The target is a YbjN domain-containing protein from Burkholderiales.

Target sequence: MAEAIRAAGCAVTPVERDGVIHLQSASHGVGFQVLWGNVMSPGRFADLTMSCAMRVQAGTLPEGLLGEWHRAKRFARAAQHGDFVALELDIVAAGGITQANLQVMMQLWVQMMGEFFLHLRSYSPAKSA

Starting nanobody, numbered sequentially along the chain: QVQLQESGGGLVQAGGSLRLTCALSERSLGYYTLGWFRQPPGKEREFVASLSGRTGITHYTDSVKGRFTISRDNAENTLYLQMNSLKTEDTAVYYCAAYFPHIINPGGEYPYWGQGTQVTVSS

Predicted structure:
Amino acid sequence: MAEAIRAAGCAVTPVERDGVIHLQSASHGVGFQVLWGNVMSPGRFADLTMSCAMRVQAGTLPEGLLGEWHRAKRFARAAQHGDFVALELDIVAAGGITQANLQVMMQLWVQMMGEFFLHLRSYSPAKSA
Amino acid sequence: QVQLQESGGGLVQAGGSLRLTCALSERSLGYYTLGWFRQPPGKEREFVASLSGRTGITHYTDSVKGRFTISRDNAENTLYLQMNSLKTEDTAVYYCAAYFPHIINPGGEYPYWGQGTQVTVSS
Repeated sequence: MAEAIRAAGCAVTPVERDGVIHLQSASHGVGFQVLWGNVMSPGRFADLTMSCAMRVQAGTLPEGLLGEWHRAKRFARAAQHGDFVALELDIVAAGGITQANLQVMMQLWVQMMGEFFLHLRSYSPAKSA
Repeated sequence: QVQLQESGGGLVQAGGSLRLTCALSERSLGYYTLGWFRQPPGKEREFVASLSGRTGITHYTDSVKGRFTISRDNAENTLYLQMNSLKTEDTAVYYCAAYFPHIINPGGEYPYWGQGTQVTVSS
């Protein structure tokens, strides 16, 4: 996993939390994490999630922003979780995946982050409502 | 606003049981990792247990393994700590805490805390 992140041109930093080492990286000047998912067997994960989160102001996101994202975009999902909005892309590794596929998924993730940031900017609260 | 409120503390005899409850302020906290910490008299706050809302994976400090169980009820938006076979050394103020796993907090600490509930185990 770390090698696929580096091949996409992103730095990789391991981060330990609650006894689990996750990977931290950044793209477009914004940090993202690789969070391990369910376990198939000792030392093997069935899935993982790329995630990027931003704090939201009181009063939350403009109404319809997330709905429009899901209407118009594929691959990555977005949701509000308390004080944060998060973009996520899951990768299912159960059944096996190639290194080439993982590298493509990382490139897609970087693209989806960029598109999400643009989407957030295009939804600035204007008086046009 | 993320807010946590503990309840269920009290006085209990050694060998007894007690269940702590932590009320979560919002249903949107479902992905958060939730934890219980305790501060024994004259000691620093220490980790007790955690539960990942994202994966369901739990962790326990060694001294409570097999005696304490962390769990949650998504419908009631509450976190629990079931404490069985209590010992006098379990006497402490117990805190619930939370973090959003998609954000790295400085020092790896939990940024959200409750006010604490006192548990006293008498011999």

All structures and effects on binding here are computational predictions, not measurements.

## Design 1: S52A/P101E/P111D

With S52A/P101E/P111D introduced, the predicted verdict for binding was improvement, and all three substitutions were kept. Neither A52 in CDR2 nor D111 in CDR3 made steady contact, and E101 only grazed the target's Q33, where proline had made a backbone hydrogen bond. Elsewhere, the binder's E26, S28 and R54 gained hydrogen bonds, while S28 and Y32 lost some earlier contacts. Replacing the prolines may have let CDR3 settle differently, but no single substitution can take the credit.

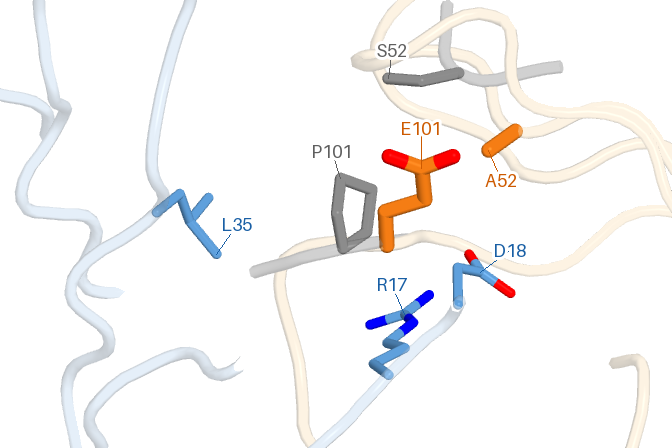
P101E and S52A with the target's R17, D18 and L35, showing old side chains in gray, new ones in orange and target residues in blue. The close-ups each come from a single predicted structure, whose polar contacts are dashed; the text counts only contacts that most of the models share.

## Design 2: A52I

Benchmarked against the best design so far, A52I ranked far lower for predicted binding. A52 had no steady target contact, yet isoleucine left the complex without a reliable pose. The position may have room only for a small side chain, such as serine or alanine.

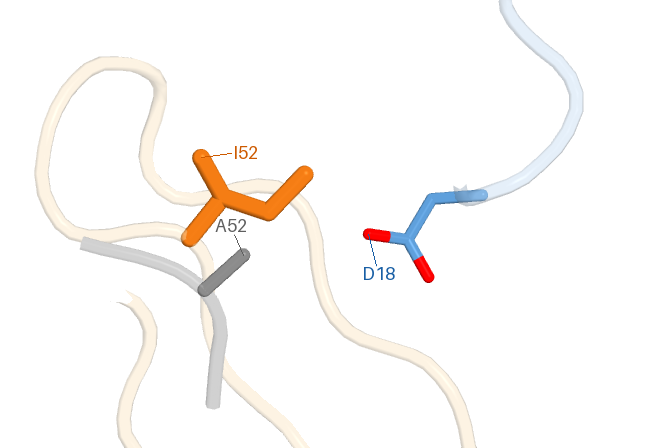
A52I with the target's D18.

## Design 3: Y31R/I104P

The Y31R/I104P change was predicted to hurt binding badly, and no convincing pose emerged. In CDR1, Y31 had hydrogen-bonded to the target's R77 and E88 and packed against its H81 and E88. In CDR3, I104 had rested on the target's Q24. Arginine would bring positive charge near the target's R77, and proline restricts the backbone, so either could be responsible.

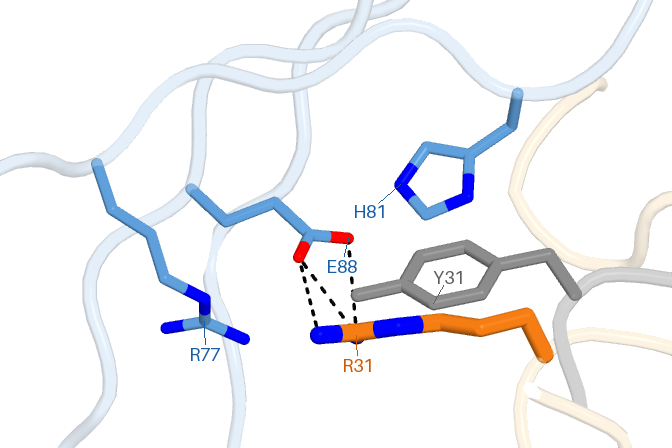
Y31R with the target's R77, H81 and E88.

## Design 4: R54E

For R54E, the computed verdict was impaired binding. From CDR2, R54 had lain against the target's L35 and hydrogen-bonded to its T49 and the backbone of L35 and W36. Glutamate merely brushed W36, probably because it is shorter and cannot donate hydrogen bonds to backbone carbonyls.

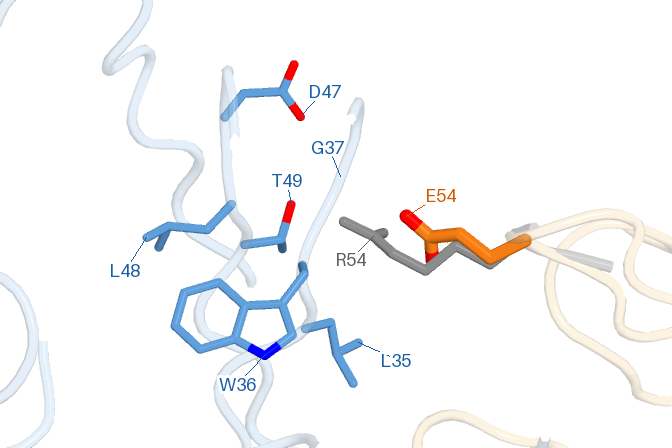
R54E with the target's L35, W36, G37, D47, L48 and T49.

## Design 5: I103L

I103L ranked above the best design so far for predicted binding and was carried forward. Both side chains packed against the target's F84, so the visible differences lay elsewhere. The binder's Y32 reached F84 too, I104 moved its packing from the target's Q24 to R17 and H22, and Y99 lost a hydrogen bond to R17. Leucine branches farther from the backbone, which may have eased the fit of CDR3 while keeping the hydrophobic contact.

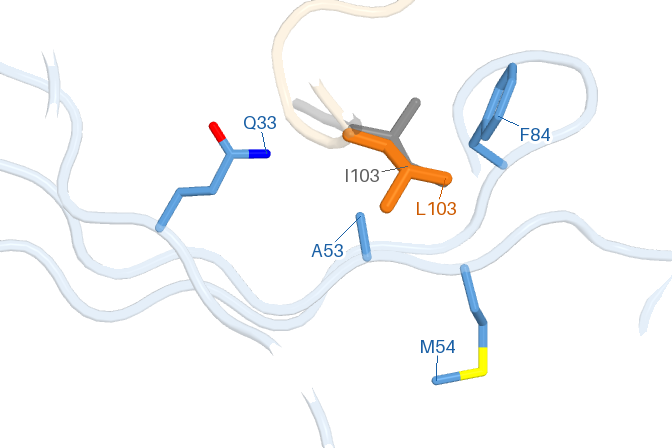
I103L with the target's Q33, A53, M54 and F84.

## Design 6: Y31R/G53A/F100L

The Y31R/G53A/F100L change sharply hurt predicted binding, leaving no trustworthy pose. Besides removing the Y31 ring, it replaced F100, the CDR3 aromatic that sat against the target's A53, H81 and F84. Leucine might cover that patch less well. The binder's G53 made no steady contact, though glycine can matter for loop shape. These effects could not be separated.

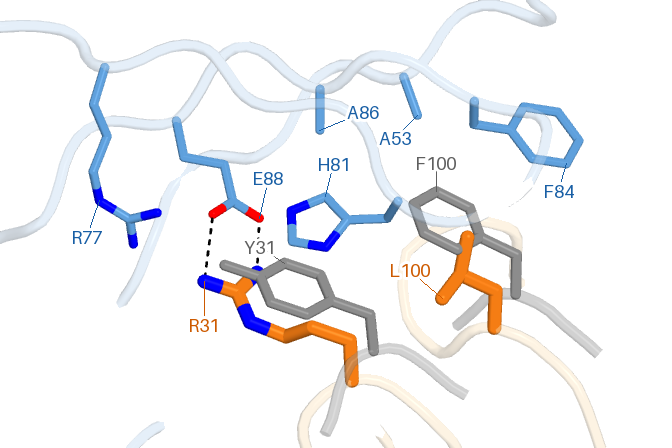
Y31R and F100L with the target's A53, R77, H81, F84, A86 and E88.

## Design 7: Y31H

With Y31H alone, the predicted verdict was severe impairment. Histidine still packed against the target's H81 but lost tyrosine's hydrogen bonds to R77 and E88, and the binder's Y32 came off the target's F84. A ring alone was apparently not enough: tyrosine's longer reach and its hydroxyl, which can both donate and accept, seem to suit this pair of opposite charges.

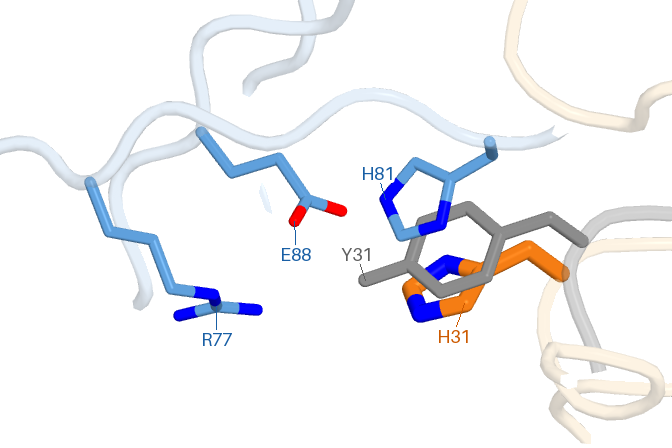
Y31H with the target's R77, H81 and E88.

## Design 8: E26D

Compared with the best design so far, E26D ranked much lower for predicted binding. E26, in CDR1, had hydrogen-bonded to the backbone of the target's G82, which the shorter aspartate hardly reached. The binder's Q1, Y32 and H102 also lost contacts, while Y99 and H102 gained hydrogen bonds. These mixed shifts do not explain so large a drop.

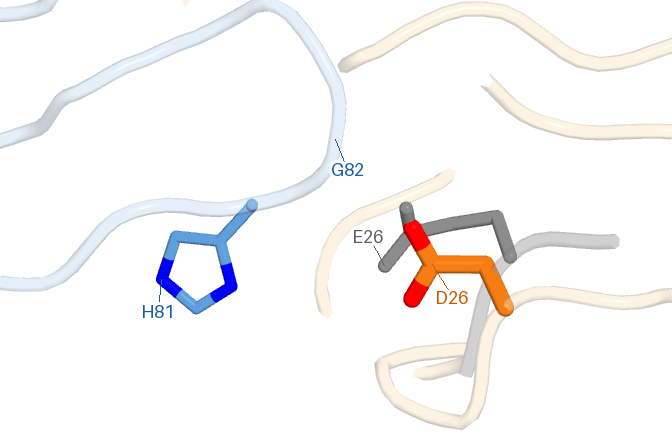
E26D with the target's H81 and G82.

## Design 9: Y31R/Y99R/I104P

The Y31R/Y99R/I104P change was computed to hurt binding greatly, with no dependable pose. It added Y99R to a pair that had already fared poorly, so it revealed little about that CDR3 position. Y99 had packed on the target's R17 and hydrogen-bonded to its D18. I104 had by now made a backbone hydrogen bond to the target's Q24, which proline, lacking an amide hydrogen, might not preserve.

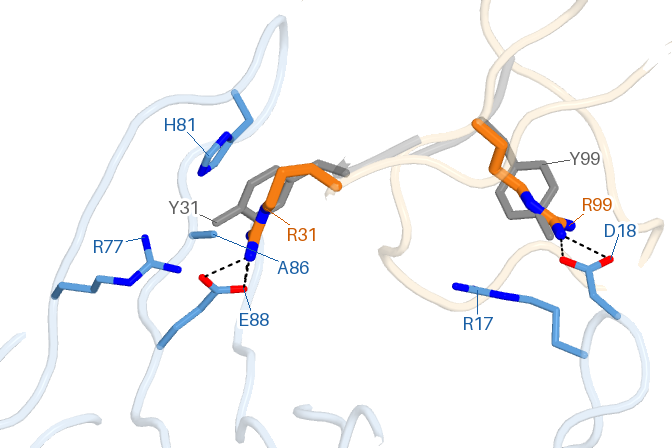
Y31R and Y99R with the target's R17, D18, R77, H81, A86 and E88.

## Design 10: Y32D/S50L

For Y32D/S50L, the verdict was a large loss of predicted binding, and the binder could not be placed with confidence. Y32, in CDR1, had hydrogen-bonded to the backbone of the target's H81 and packed against its F84, a span aspartate is probably too short to cover. S50 only skimmed the target's D18, but leucine there could have crowded CDR2.

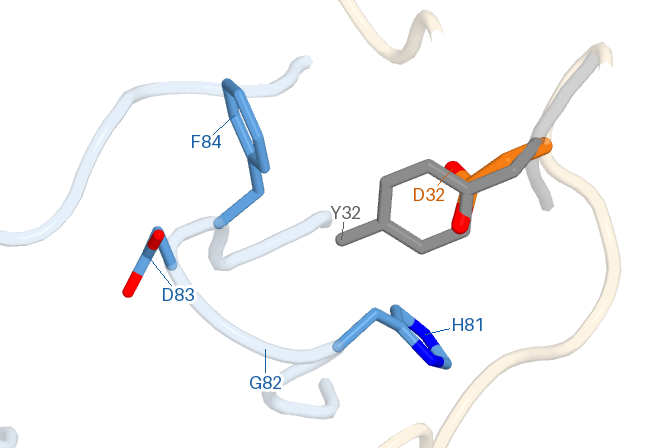
Y32D, overlaid on the earlier design's pose, with the target's H81, G82, D83 and F84.

## Design 11: E26F/H59N

Set against the best design so far, E26F/H59N ranked higher for predicted binding, and both substitutions were kept. In CDR2, N59 hydrogen-bonded to the backbone of the target's D18, which histidine had scarcely touched. The binder's L103 also gained packing on the target's M54, although Q1, Y32 and I104 lost contacts.

F26 made no steady contact, so the E26 bond to the target's G82 was dispensable in this combination. The asparagine amide is a plausible source of the gain, but it was not tested alone.

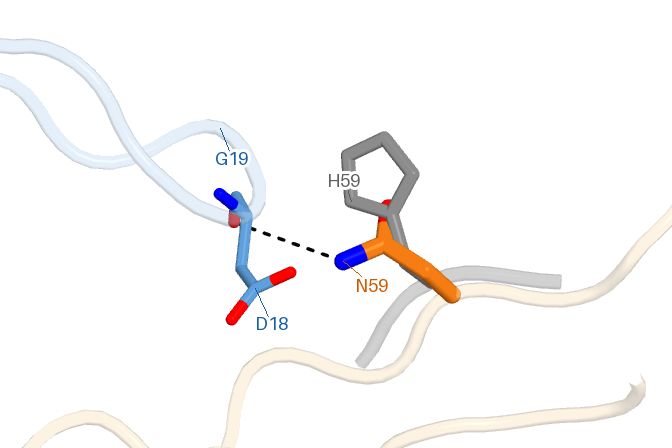
H59N with the target's D18 and G19.

## Design 12: S28Q/E101Q/G108W

The S28Q/E101Q/G108W change hurt modelled binding severely and gave no credible pose. In CDR1, S28 had packed against and hydrogen-bonded to the target's H81. In CDR3, E101 and G108 had used their backbones to bond to the target's Q33 and R17, respectively. Added bulk at binder position 28 or 108 may have disturbed these close approaches.

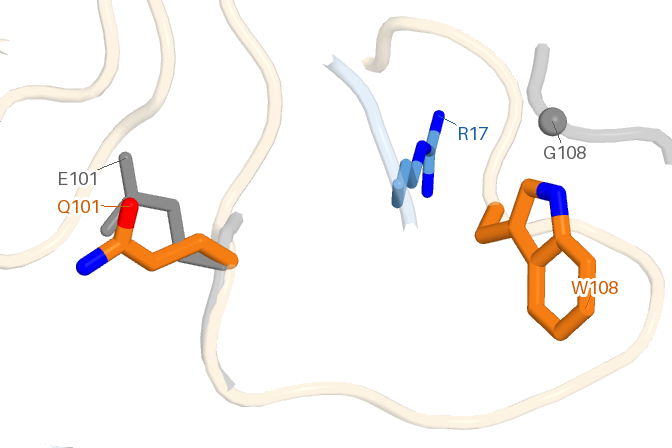
E101Q and G108W with the target's R17.

## Design 13: Y31R/T33S/N59H

With Y31R/T33S/N59H introduced, the predicted verdict was strong impairment, again without a reliable pose. The substitutions removed both the Y31 hydroxyl and the N59 amide that bonded to the target's D18. The binder's T33 had only grazed D18, and its role could not be judged alongside those losses.

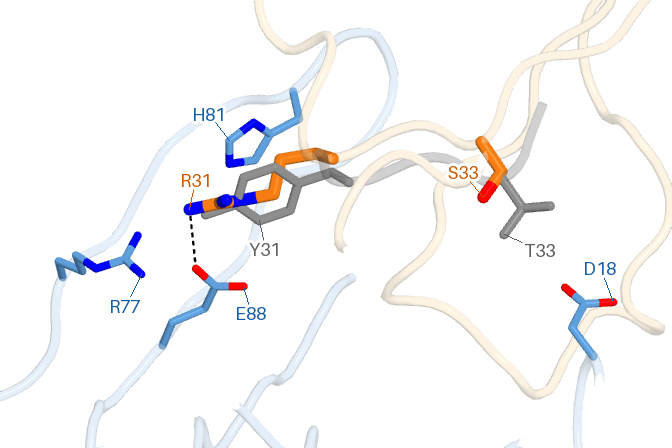
Y31R and T33S with the target's D18, R77, H81 and E88.

## Design 14: T55N/N59H

T55N/N59H ranked below the best design so far for predicted binding. Restoring histidine removed the hydrogen bond to the target's D18 backbone, and the binder's L103 lost its packing on the target's M54. In CDR2, N55 gave up threonine's faint contact with the target's V20. This supported a role for N59, though T55N may have contributed.

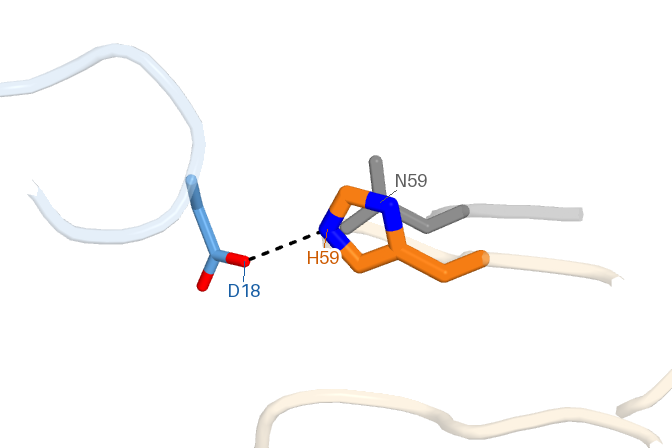
N59H with the target's D18.

## Design 15: R54N/Y110F

The R54N/Y110F change was predicted to hurt binding heavily. Asparagine can donate hydrogen bonds, but it only brushed the target's H22, L35 and W36, suggesting that arginine's length matters too. F110 lost tyrosine's marginal contact with the target's R17. Other CDR3 contacts shifted as well, including the loss of F100 packing on the target's H81, and the two substitutions' shares remained unclear.

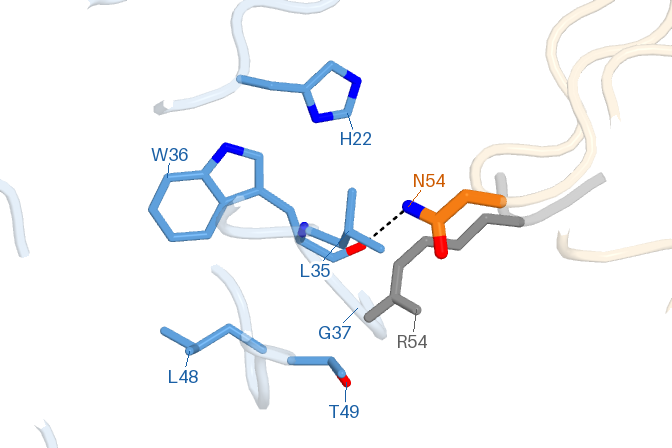
R54N with the target's H22, L35, W36, G37, L48 and T49.

## Design 16: S28T/F100V/E101D

For S28T/F100V/E101D, the computed verdict was much weaker binding, with no convincing pose. Valine would fill far less of the patch formed by the target's A53, H81 and F84, making F100V a natural suspect. However, threonine added a branch beside the target's H81, and aspartate shortened a residue whose backbone bonded to the target's Q33.

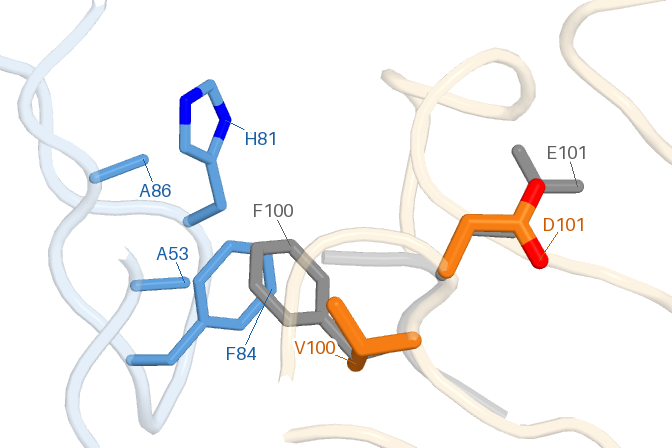
F100V and E101D with the target's A53, H81, F84 and A86.

## Design 17: S28R/G108P/D111S

Benchmarked against the best design so far, S28R/G108P/D111S ranked far lower for predicted binding. Each position lost an interaction. R28 did not keep serine's hold on the target's H81, and P108 lost glycine's backbone bond to the target's R17. D111 had by this stage formed a salt bridge with the target's R55 and packed on its F84, and the small, neutral serine did neither.

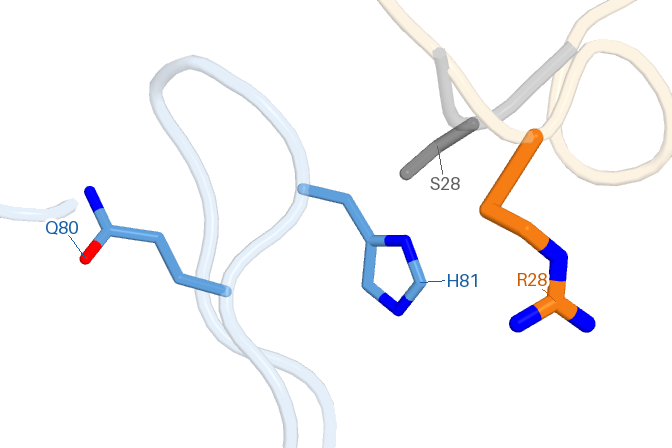
S28R with the target's Q80 and H81.

## Design 18: Y31S/N59K/G108S

The Y31S/N59K/G108S change markedly hurt predicted binding. S31 had a hydroxyl but apparently lacked the reach to use it, and barely met the target's H81. K59 lost the bond to the target's D18 backbone, despite a charge that might attract aspartate. S108 kept the backbone bond to the target's R17 and added a side-chain bond, so the other substitutions were the likelier causes.

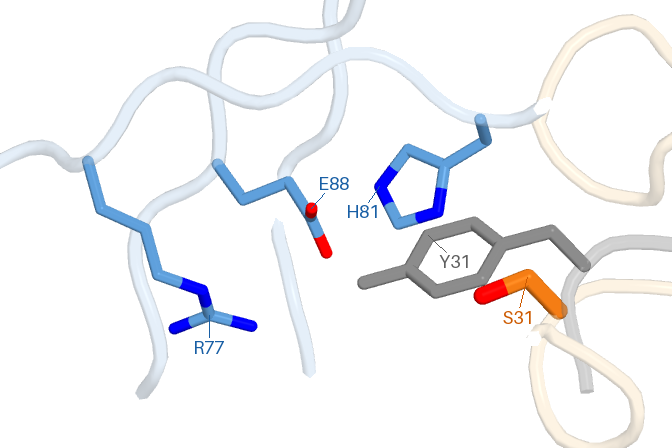
Y31S with the target's R77, H81 and E88.

## The final design

The best overall was design 11, carrying E26F/S52A/H59N/P101E/I103L/P111D. It ranked far above the starting nanobody for predicted binding, with moderate confidence in its modelled interface.

Final sequence: QVQLQESGGGLVQAGGSLRLTCALSFRSLGYYTLGWFRQPPGKEREFVASLAGRTGITNYTDSVKGRFTISRDNAENTLYLQMNSLKTEDTAVYYCAAYFEHLINPGGEYDYWGQGTQVTVSS

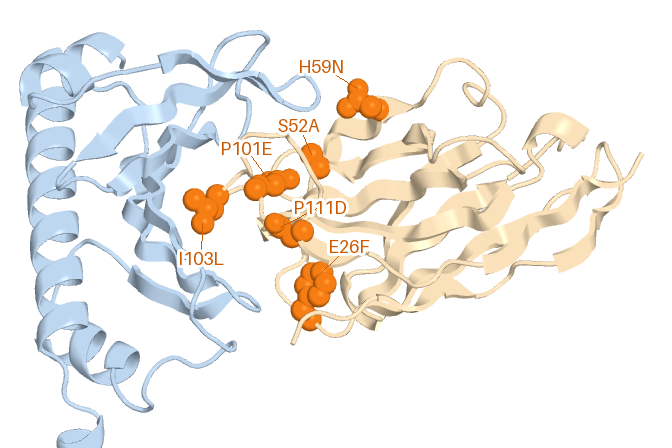
The final complex, with the target in pale blue, the binder in pale orange and side chains that differ from the start as orange spheres.

## What this target wants

The predictions favored tyrosine at binder position 31, bridging the target's R77 and E88, and a long hydrogen-bond donor, arginine, at 54, reaching the target's L35, W36 and T49. They also favored leucine over isoleucine at 103, beside the target's A53, M54 and F84. Single substitutions supported each of these preferences.

Less directly, they favored an aromatic F100 on the target's hydrophobic patch, an N59 amide at its D18 backbone and an acidic D111 near its R55. The binder's small S28 and aromatic Y32 engaged the target's H81, Y99 met its R17 and D18, and the backbones of E101 and H102 bonded to its Q33.

The predictions argued against replacing the binder's Y31, shortening R54, putting a bulky branched residue at 52 or using aspartate at 26. Proline at 104 or 108 also looked risky, though it was only tried alongside other substitutions.